Mutating a minibinder against a Staphylococcus N-acetyltransferase

The target is an N-acetyltransferase from Staphylococcus, or possibly one domain of it. Its binding site spans helices and neighboring loops, where charged side chains mingle with leucines.

Target sequence: MNIKLVNTFDDRDLDSIYKTYHSVGWMNHNKDNIRSILKNSTHVVFALHNDKVIGVGRALSDGVFNAAIYDVIVRPEYQNLKIGSRIVNDLLEQIGDVSCIHLISTSGKLDFYRKLGFSKLKTGMAIYQSEKLKIEYTES

Starting minibinder, 94 residues: SVRLSAAEFFARQMAVRKYTPEDLEEFVEVLRREYAEAVEEGEDLDYDEADNFWTLVELAMQKAEKLGREDLAALLEPIAEDLKRRAEEARRRQ

A model of the two together, with the target as the first chain:
């Protein structure tokens, strides 16, 4: 299976990227919002199979001290082929030498990120505007 | 295990730190050596061992492709396929 990684957002791919977000249940991500978050990201990566975007990753970096990784997504039918690992690794290469690269992992992904060099944080603080997400992801 | 610790160390250096083409060649050789030793010593890798090893091999292949070193990627391709098979077999036994 030939999977190609590209690091440029092309608006012609927006429909395919939209389908990738929705394939994992992120139904609140409409096309305008997706375009906005990708254009505001300092680094992006898209995994392509037969010209279809089947994987996404993005990062925000200040280029000196801190970066954050968001939206590491692989379509279900392409999961468990190490495409997620390749996406994160490509983002780490693009970000380069900063003091801290962090993320908030979804449930059950701790070992995935540990294999890629991440360590669990001792402290983390977040404000979730959704009460449902606050209950799911924070201690109260 | 100690065996995978060396490969994991190289993978982390390659992911977020500067490296040379010679560093990639060394990483590929470490992976090939550790794979050969694992096959010689073990009858079956457990899921975590096979999956971790497969991840490291895939990342090395990706770096080789980025550097135009398809020769190094080709050396690793059979290893990636075998580790994928071993990981799938180990998952079914769990």

Every structure and outcome here comes from computed predictions, not from measurement.

The starting binder meets the target mainly through helix 3. At one end, binder Asp51, Asn52, Trp54, Thr55 and Glu58 gather around target Leu81, Lys82 and Lys115. In the middle, binder Leu59 and Gln62 lie against target Arg86, and farther along, binder Lys63 and Lys66 face target Asp90 and Glu93.

Each mutant is built from and compared with the best design so far, called the template. All mutations are in the binder, and target residues are always marked as such.

1. Val16Ile + Asp51Trp is predicted to destabilize the complex strongly. In the template, Asp51 forms salt bridges with target Lys82 and Lys115, while Val16, in a loop, only grazes target Gly96. The mutant cannot be placed reliably, but replacing an acid between lysines with a bulky, uncharged ring is the likelier problem.

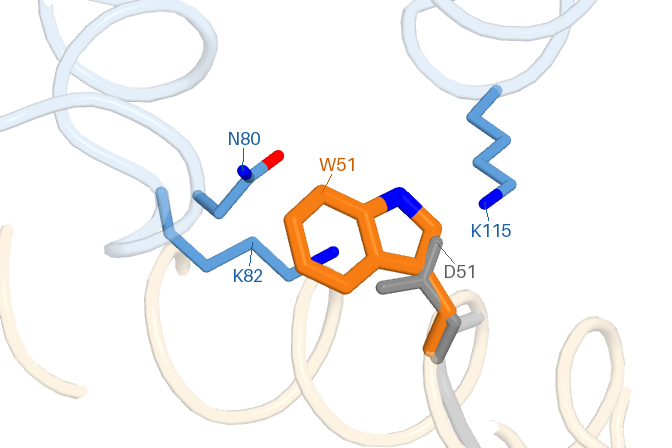
Asp51Trp overlaid on the template's pose, with the old side chain gray, the new one orange, and target Asn80, Lys82 and Lys115 blue. Only one of the repeated predictions is pictured each time, with dashes for its possible hydrogen bonds; the text goes by what most predictions agree on, which may be fewer bonds.

2. Val16Ser + Tyr35His leaves predicted binding about the same. Position 16 trades a faint contact with target Gly96 for one with target Asp97, and position 35, in helix 2, makes no lasting contact either way. The template is unchanged.

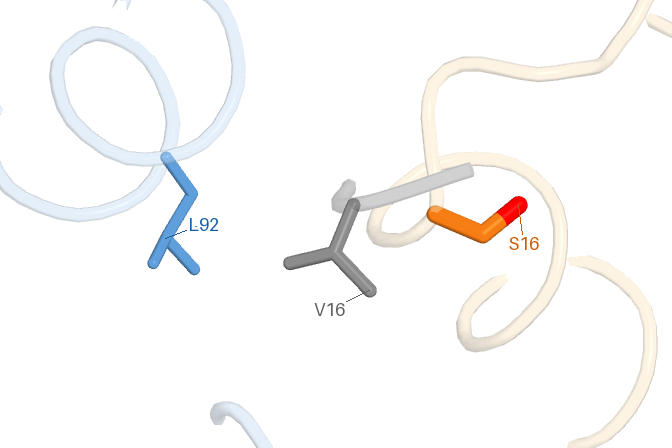
Val16Ser, shown with target Leu92.

3. For Trp54Glu + Arg91Gln, the predicted effect is strongly negative. Trp54 rests against target Leu81 and Lys82, whereas Arg91, in helix 4, is outside the interface. The new contacts are uncertain, but glutamate probably cannot replace the ring's broad packing surface, even with a lysine nearby.

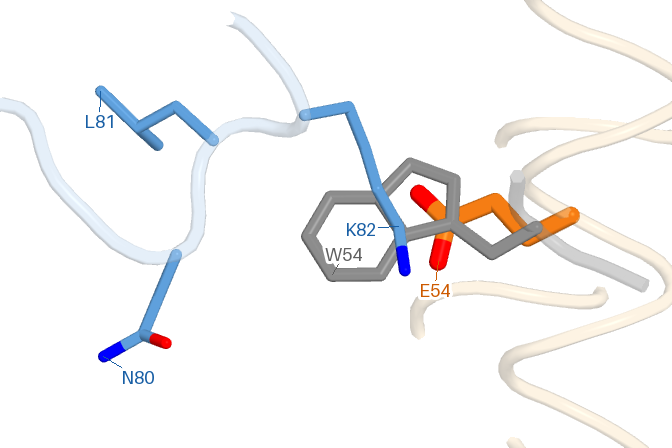
Trp54Glu beside target Asn80, Leu81 and Lys82.

4. Gln13Met + Leu59Trp + Lys66Gln + Arg91Lys is predicted to bind far more weakly. Leu59 nestles against target Ser85, Arg86 and Asn89, and Lys66 pairs with target Asp90 and Glu93; the other positions make no lasting contact. No dependable binding arrangement emerges, and crowding, lost charge or both could be responsible.

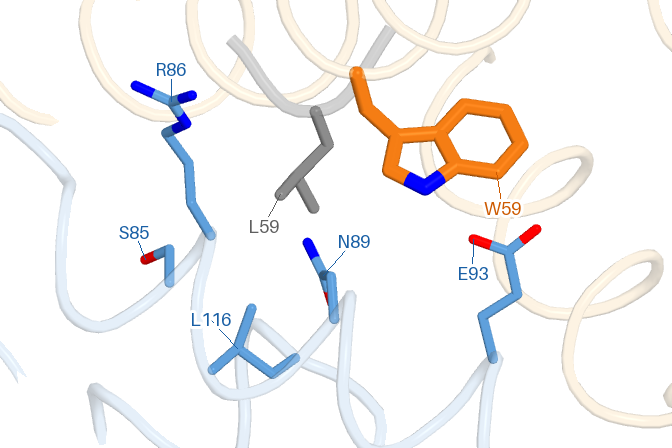
Leu59Trp among target Ser85, Arg86, Asn89, Glu93 and Leu116.

5. Asp51Asn + Leu59Phe + Lys63Gln + Arg91Lys has a large negative predicted effect. Neutral amides cannot reproduce the salt bridges from Asp51 to the target lysines or from Lys63 to target Glu93, and phenylalanine adds bulk between them. With the mutant's placement unresolved, these possible costs cannot be separated.

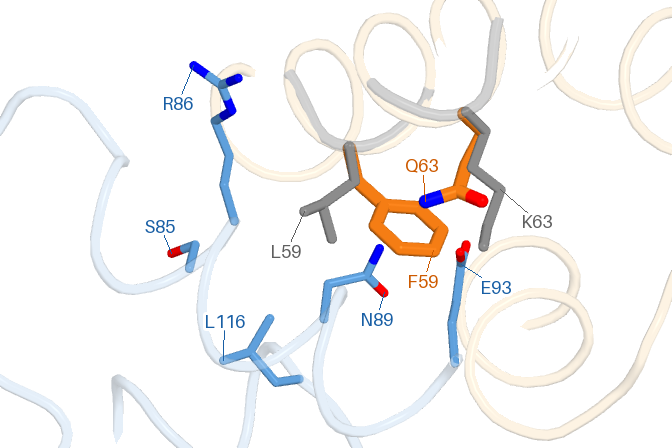
Leu59Phe + Lys63Gln overlaid on the template's pose, with target Ser85, Arg86, Asn89, Glu93 and Leu116.

6. Tyr19His + Leu59Phe + Asp71Glu + Lys84Glu is predicted to destabilize the complex greatly. Loop residue Tyr19 only brushes target Glu93; in helix 4, Lys84 grazes target Leu81 and Asp71 has no lasting partner. That makes the ring at position 59 the leading suspect, although there is no reliable structure to confirm it.

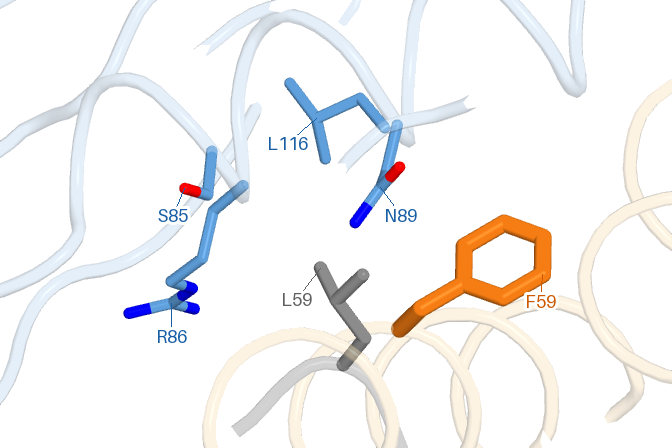
Leu59Phe with target Ser85, Arg86, Asn89 and Leu116.

7. With Met14His + Asp51Ser + Gln62Val + Lys63Gln, the design is predicted to bind much more weakly. Gln62 hydrogen-bonds to both the backbone and side chain of target Arg86, which valine's side chain cannot do. The charges at positions 51 and 63 also disappear, so several losses may explain why the mutant finds no convincing fit.

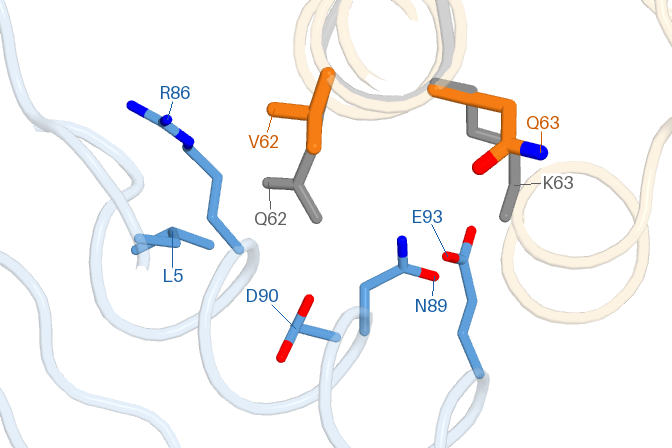
Gln62Val + Lys63Gln overlaid on the template's pose, with target Leu5, Arg86, Asn89, Asp90 and Glu93.

8. The predicted effect of Thr55Phe + Leu59Ile is negative. Thr55 hydrogen-bonds to target Lys82, and phenylalanine has no hydroxyl to offer. Isoleucine matches leucine in size but branches nearer the backbone, which may alter packing. The new geometry is too uncertain to tell which matters more.

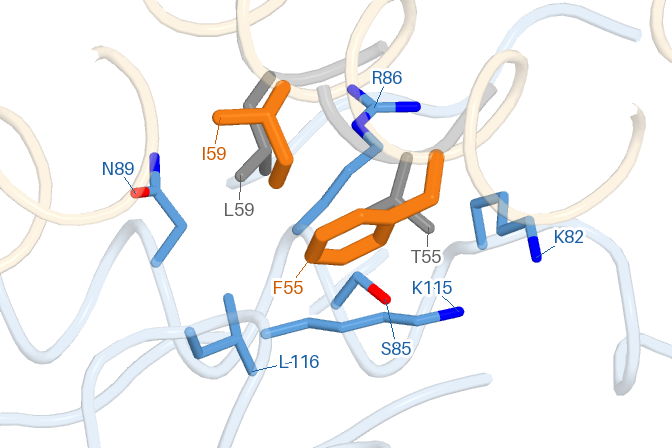
Thr55Phe + Leu59Ile with target Lys82, Ser85, Arg86, Asn89, Lys115 and Leu116.

9. Ala15Met + Asp51Ser + Trp54Phe + Lys63Ser is predicted to destabilize the complex severely. The serines remove salt-bridging charges, phenylalanine offers target Leu81 and Lys82 a smaller ring, and methionine enlarges a helix 1 residue that skims target Asn89, Leu92 and Glu93. Any of these could contribute, and the bound arrangement is unclear.

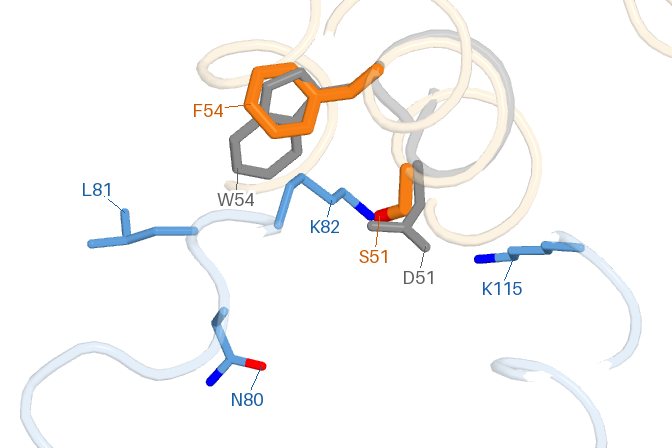
Asp51Ser + Trp54Phe overlaid on the template's pose, with target Asn80, Leu81, Lys82 and Lys115.

10. Leu59Trp + Lys63His is predicted to bind far more weakly. A large ring again replaces the central leucine, and histidine, mostly uncharged at neutral pH, is probably a poor partner for target Glu93. The mutant's contacts cannot be trusted, and the starting design remains the template.

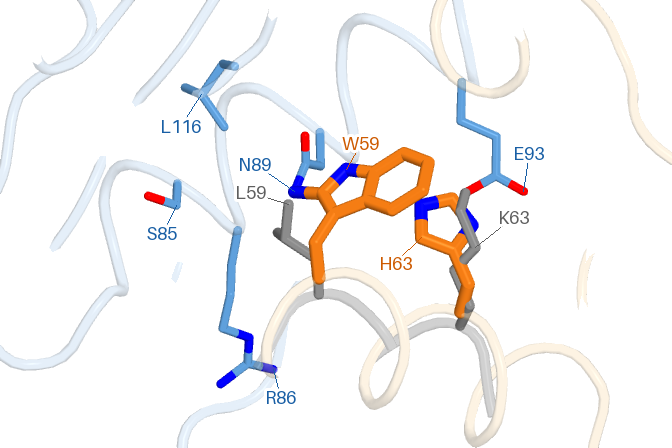
Leu59Trp + Lys63His with target Ser85, Arg86, Asn89, Glu93 and Leu116.

11. Ala11Met + Val16Ser + Ala38Val + Leu56Tyr is predicted to stabilize the complex. Neither Ala11 nor Leu56 holds a lasting contact, but Met11 reaches from helix 1 to target Leu116, and Tyr56 hydrogen-bonds to the backbone of target Lys115. These additions plausibly explain the gain, since Ser16 only brushes target Asp97 and Val38 stays outside the interface. All four mutations enter the template.

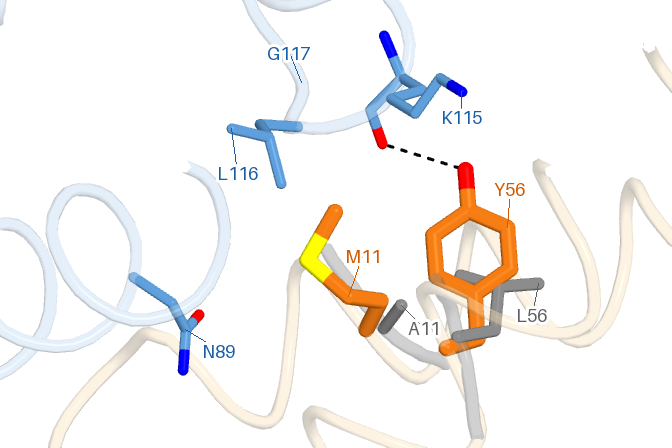
Ala11Met + Leu56Tyr with target Asn89, Lys115, Leu116 and Gly117.

12. Phe27Gln + Asn52Asp is predicted to bind more tightly. Position 52 exchanges a hydrogen bond with target Lys115 for a salt bridge, while position 27, in helix 2, remains out of contact. The added attraction may outweigh the loss of hydrogen bonds from the Asp51 backbone to target Lys82 and from Tyr56 to the target Lys115 backbone. Both mutations carry forward.

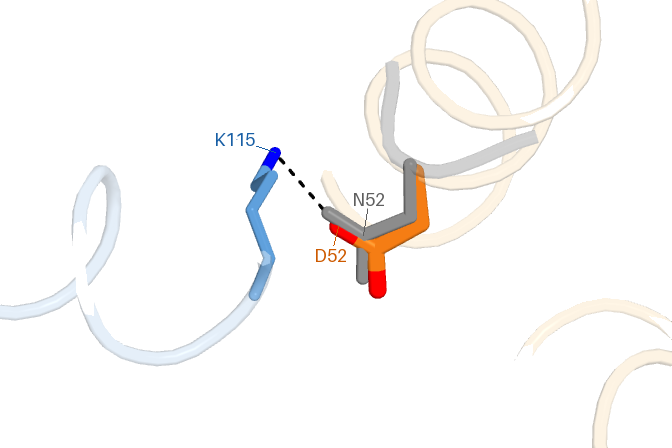
Asn52Asp beside target Lys115.

13. For Ala7Met + Met11Gln + Leu59Val, the predicted effect is strongly negative. The shorter Val59 keeps target Asn89 but loses target Ser85 and Arg86. Gln11 gives up target Leu116, and Ala15 no longer rests on target Leu92. New contacts from Met14, Arg17 and Lys18 to target Leu116, Ile101 and Asp97, respectively, apparently fail to compensate.

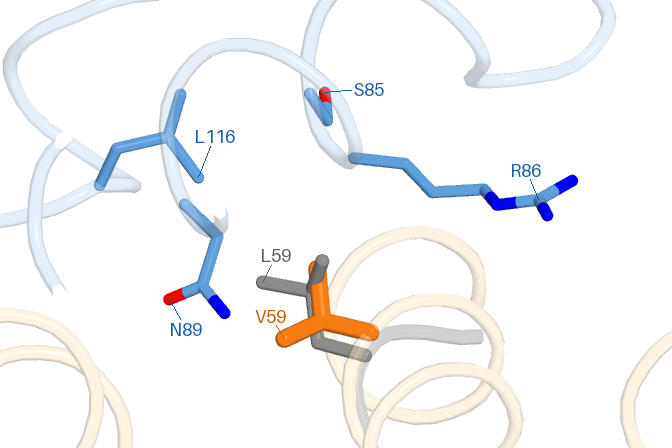
Leu59Val with target Ser85, Arg86, Asn89 and Leu116.

14. Thr55Gln + Lys66Arg is predicted to destabilize the complex sharply. Thr55 sits against target Lys82 and Lys115, and Lys66 bridges to target Asp90 and Glu93. The replacements preserve polarity and charge yet yield no credible placement, suggesting that size or shape matters at one or both positions.

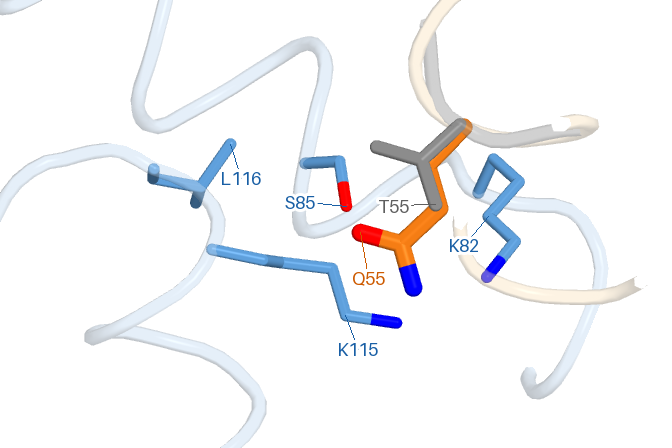
Thr55Gln overlaid on the template's pose, with target Lys82, Ser85, Lys115 and Leu116.

15. Arg17Lys + Tyr56Asn + Lys63Arg is predicted to bind much more weakly. In this template, Arg17 and Tyr56 only graze target Asp97 and Lys115, respectively, while Lys63 pairs with target Glu93. Arginine may fit that pairing poorly, or the tyrosine may matter more than its contact suggests; the uncertain structure cannot settle it.

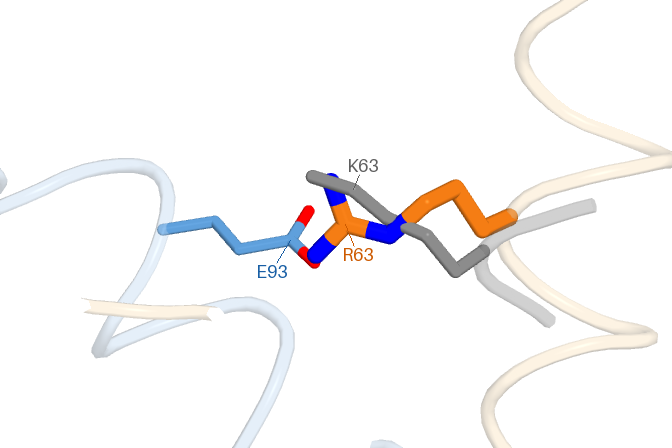
Lys63Arg beside target Glu93.

16. Arg3Asn + Ala7Met + Asp46Pro has a positive predicted effect. None of these positions, in loops and helix 1, steadily touches the target before or after, though Tyr56 regains its hydrogen bond to the target Lys115 backbone. Proline might stiffen its loop, but direct contacts at the mutated positions do not explain the gain. This mutant becomes the template.

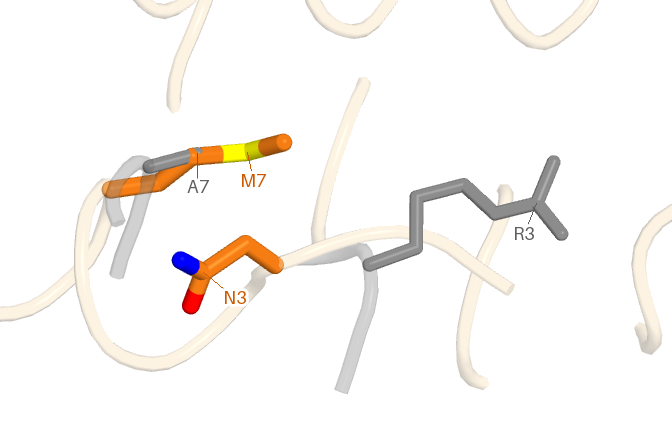
Arg3Asn + Ala7Met, with no target residue near enough to draw.

17. Ala6Glu + Glu8Met + Phe10Tyr + Val30Leu is predicted to stabilize the complex. In helix 1, Glu8 only skims target Arg114 and Gly117, whereas Met8 lies against target Lys115, whose long hydrocarbon stem suits a nonpolar partner. The other positions make no lasting contact, so Met8 is a plausible but unproven cause. All four mutations are kept.

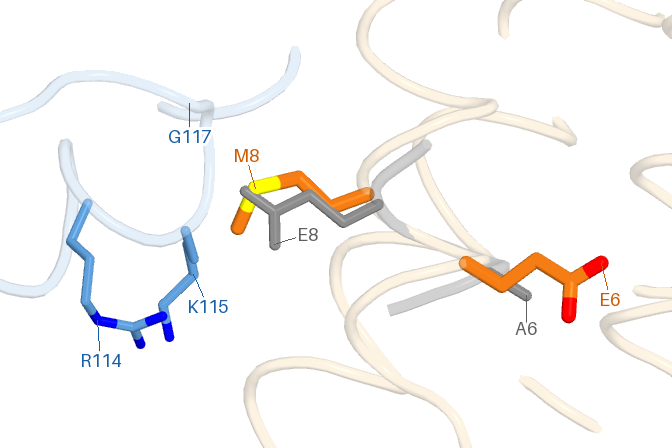
Ala6Glu + Glu8Met with target Arg114, Lys115 and Gly117.

Mutant 17 is the best design overall. It combines the mutations of mutants 11, 12, 16 and 17, has a confidently modelled interface, and is predicted to bind far more tightly than the starting design.

Final sequence: SVNLSEMMFYMRQMASRKYTPEDLEEQVELLRREYAEVVEEGEDLPYDEADDFWTYVELAMQKAEKLGREDLAALLEPIAEDLKRRAEEARRRQ

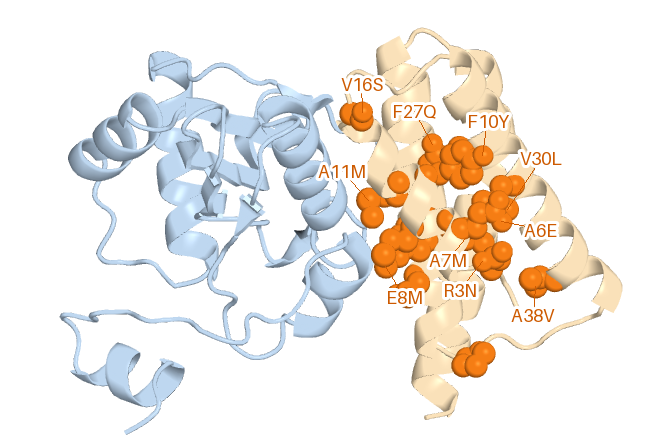
The final complex, with the target pale blue, the binder pale orange, and side chains that differ from the start as orange spheres.

What does this target want from a binder? Every mutant changes several residues, so preferences at single positions are inferences. The predictions favor a helix 3 with complementary charges: Asp51 facing target Lys82 and Lys115, Asp52 facing target Arg114 and Lys115, and Lys63 and Lys66 facing the acidic patch of target Asp90 and Glu93. Asp52 appears acceptable despite the like charge of nearby target Asp111.

Between those ends, they favor a broad ring at Trp54, a compact hydrogen-bonding residue at Thr55, the particular nonpolar shape of Leu59, and an amide at Gln62 for target Arg86. Glu58 also rests on target Lys82, but is untested. The interface seems to benefit from extension toward target Lys115 and Leu116, through flexible, nonpolar Met8 and Met11 and hydrogen-bonding Tyr56, with small Ala15 against target Leu92.

The predictions argue against neutralizing Asp51, shrinking Trp54, enlarging Thr55, removing the Gln62 amide, or replacing Leu59 with an aromatic or beta-branched residue. They also favor keeping lysine at positions 63 and 66, where even arginine appears only in mutants predicted to bind far more weakly.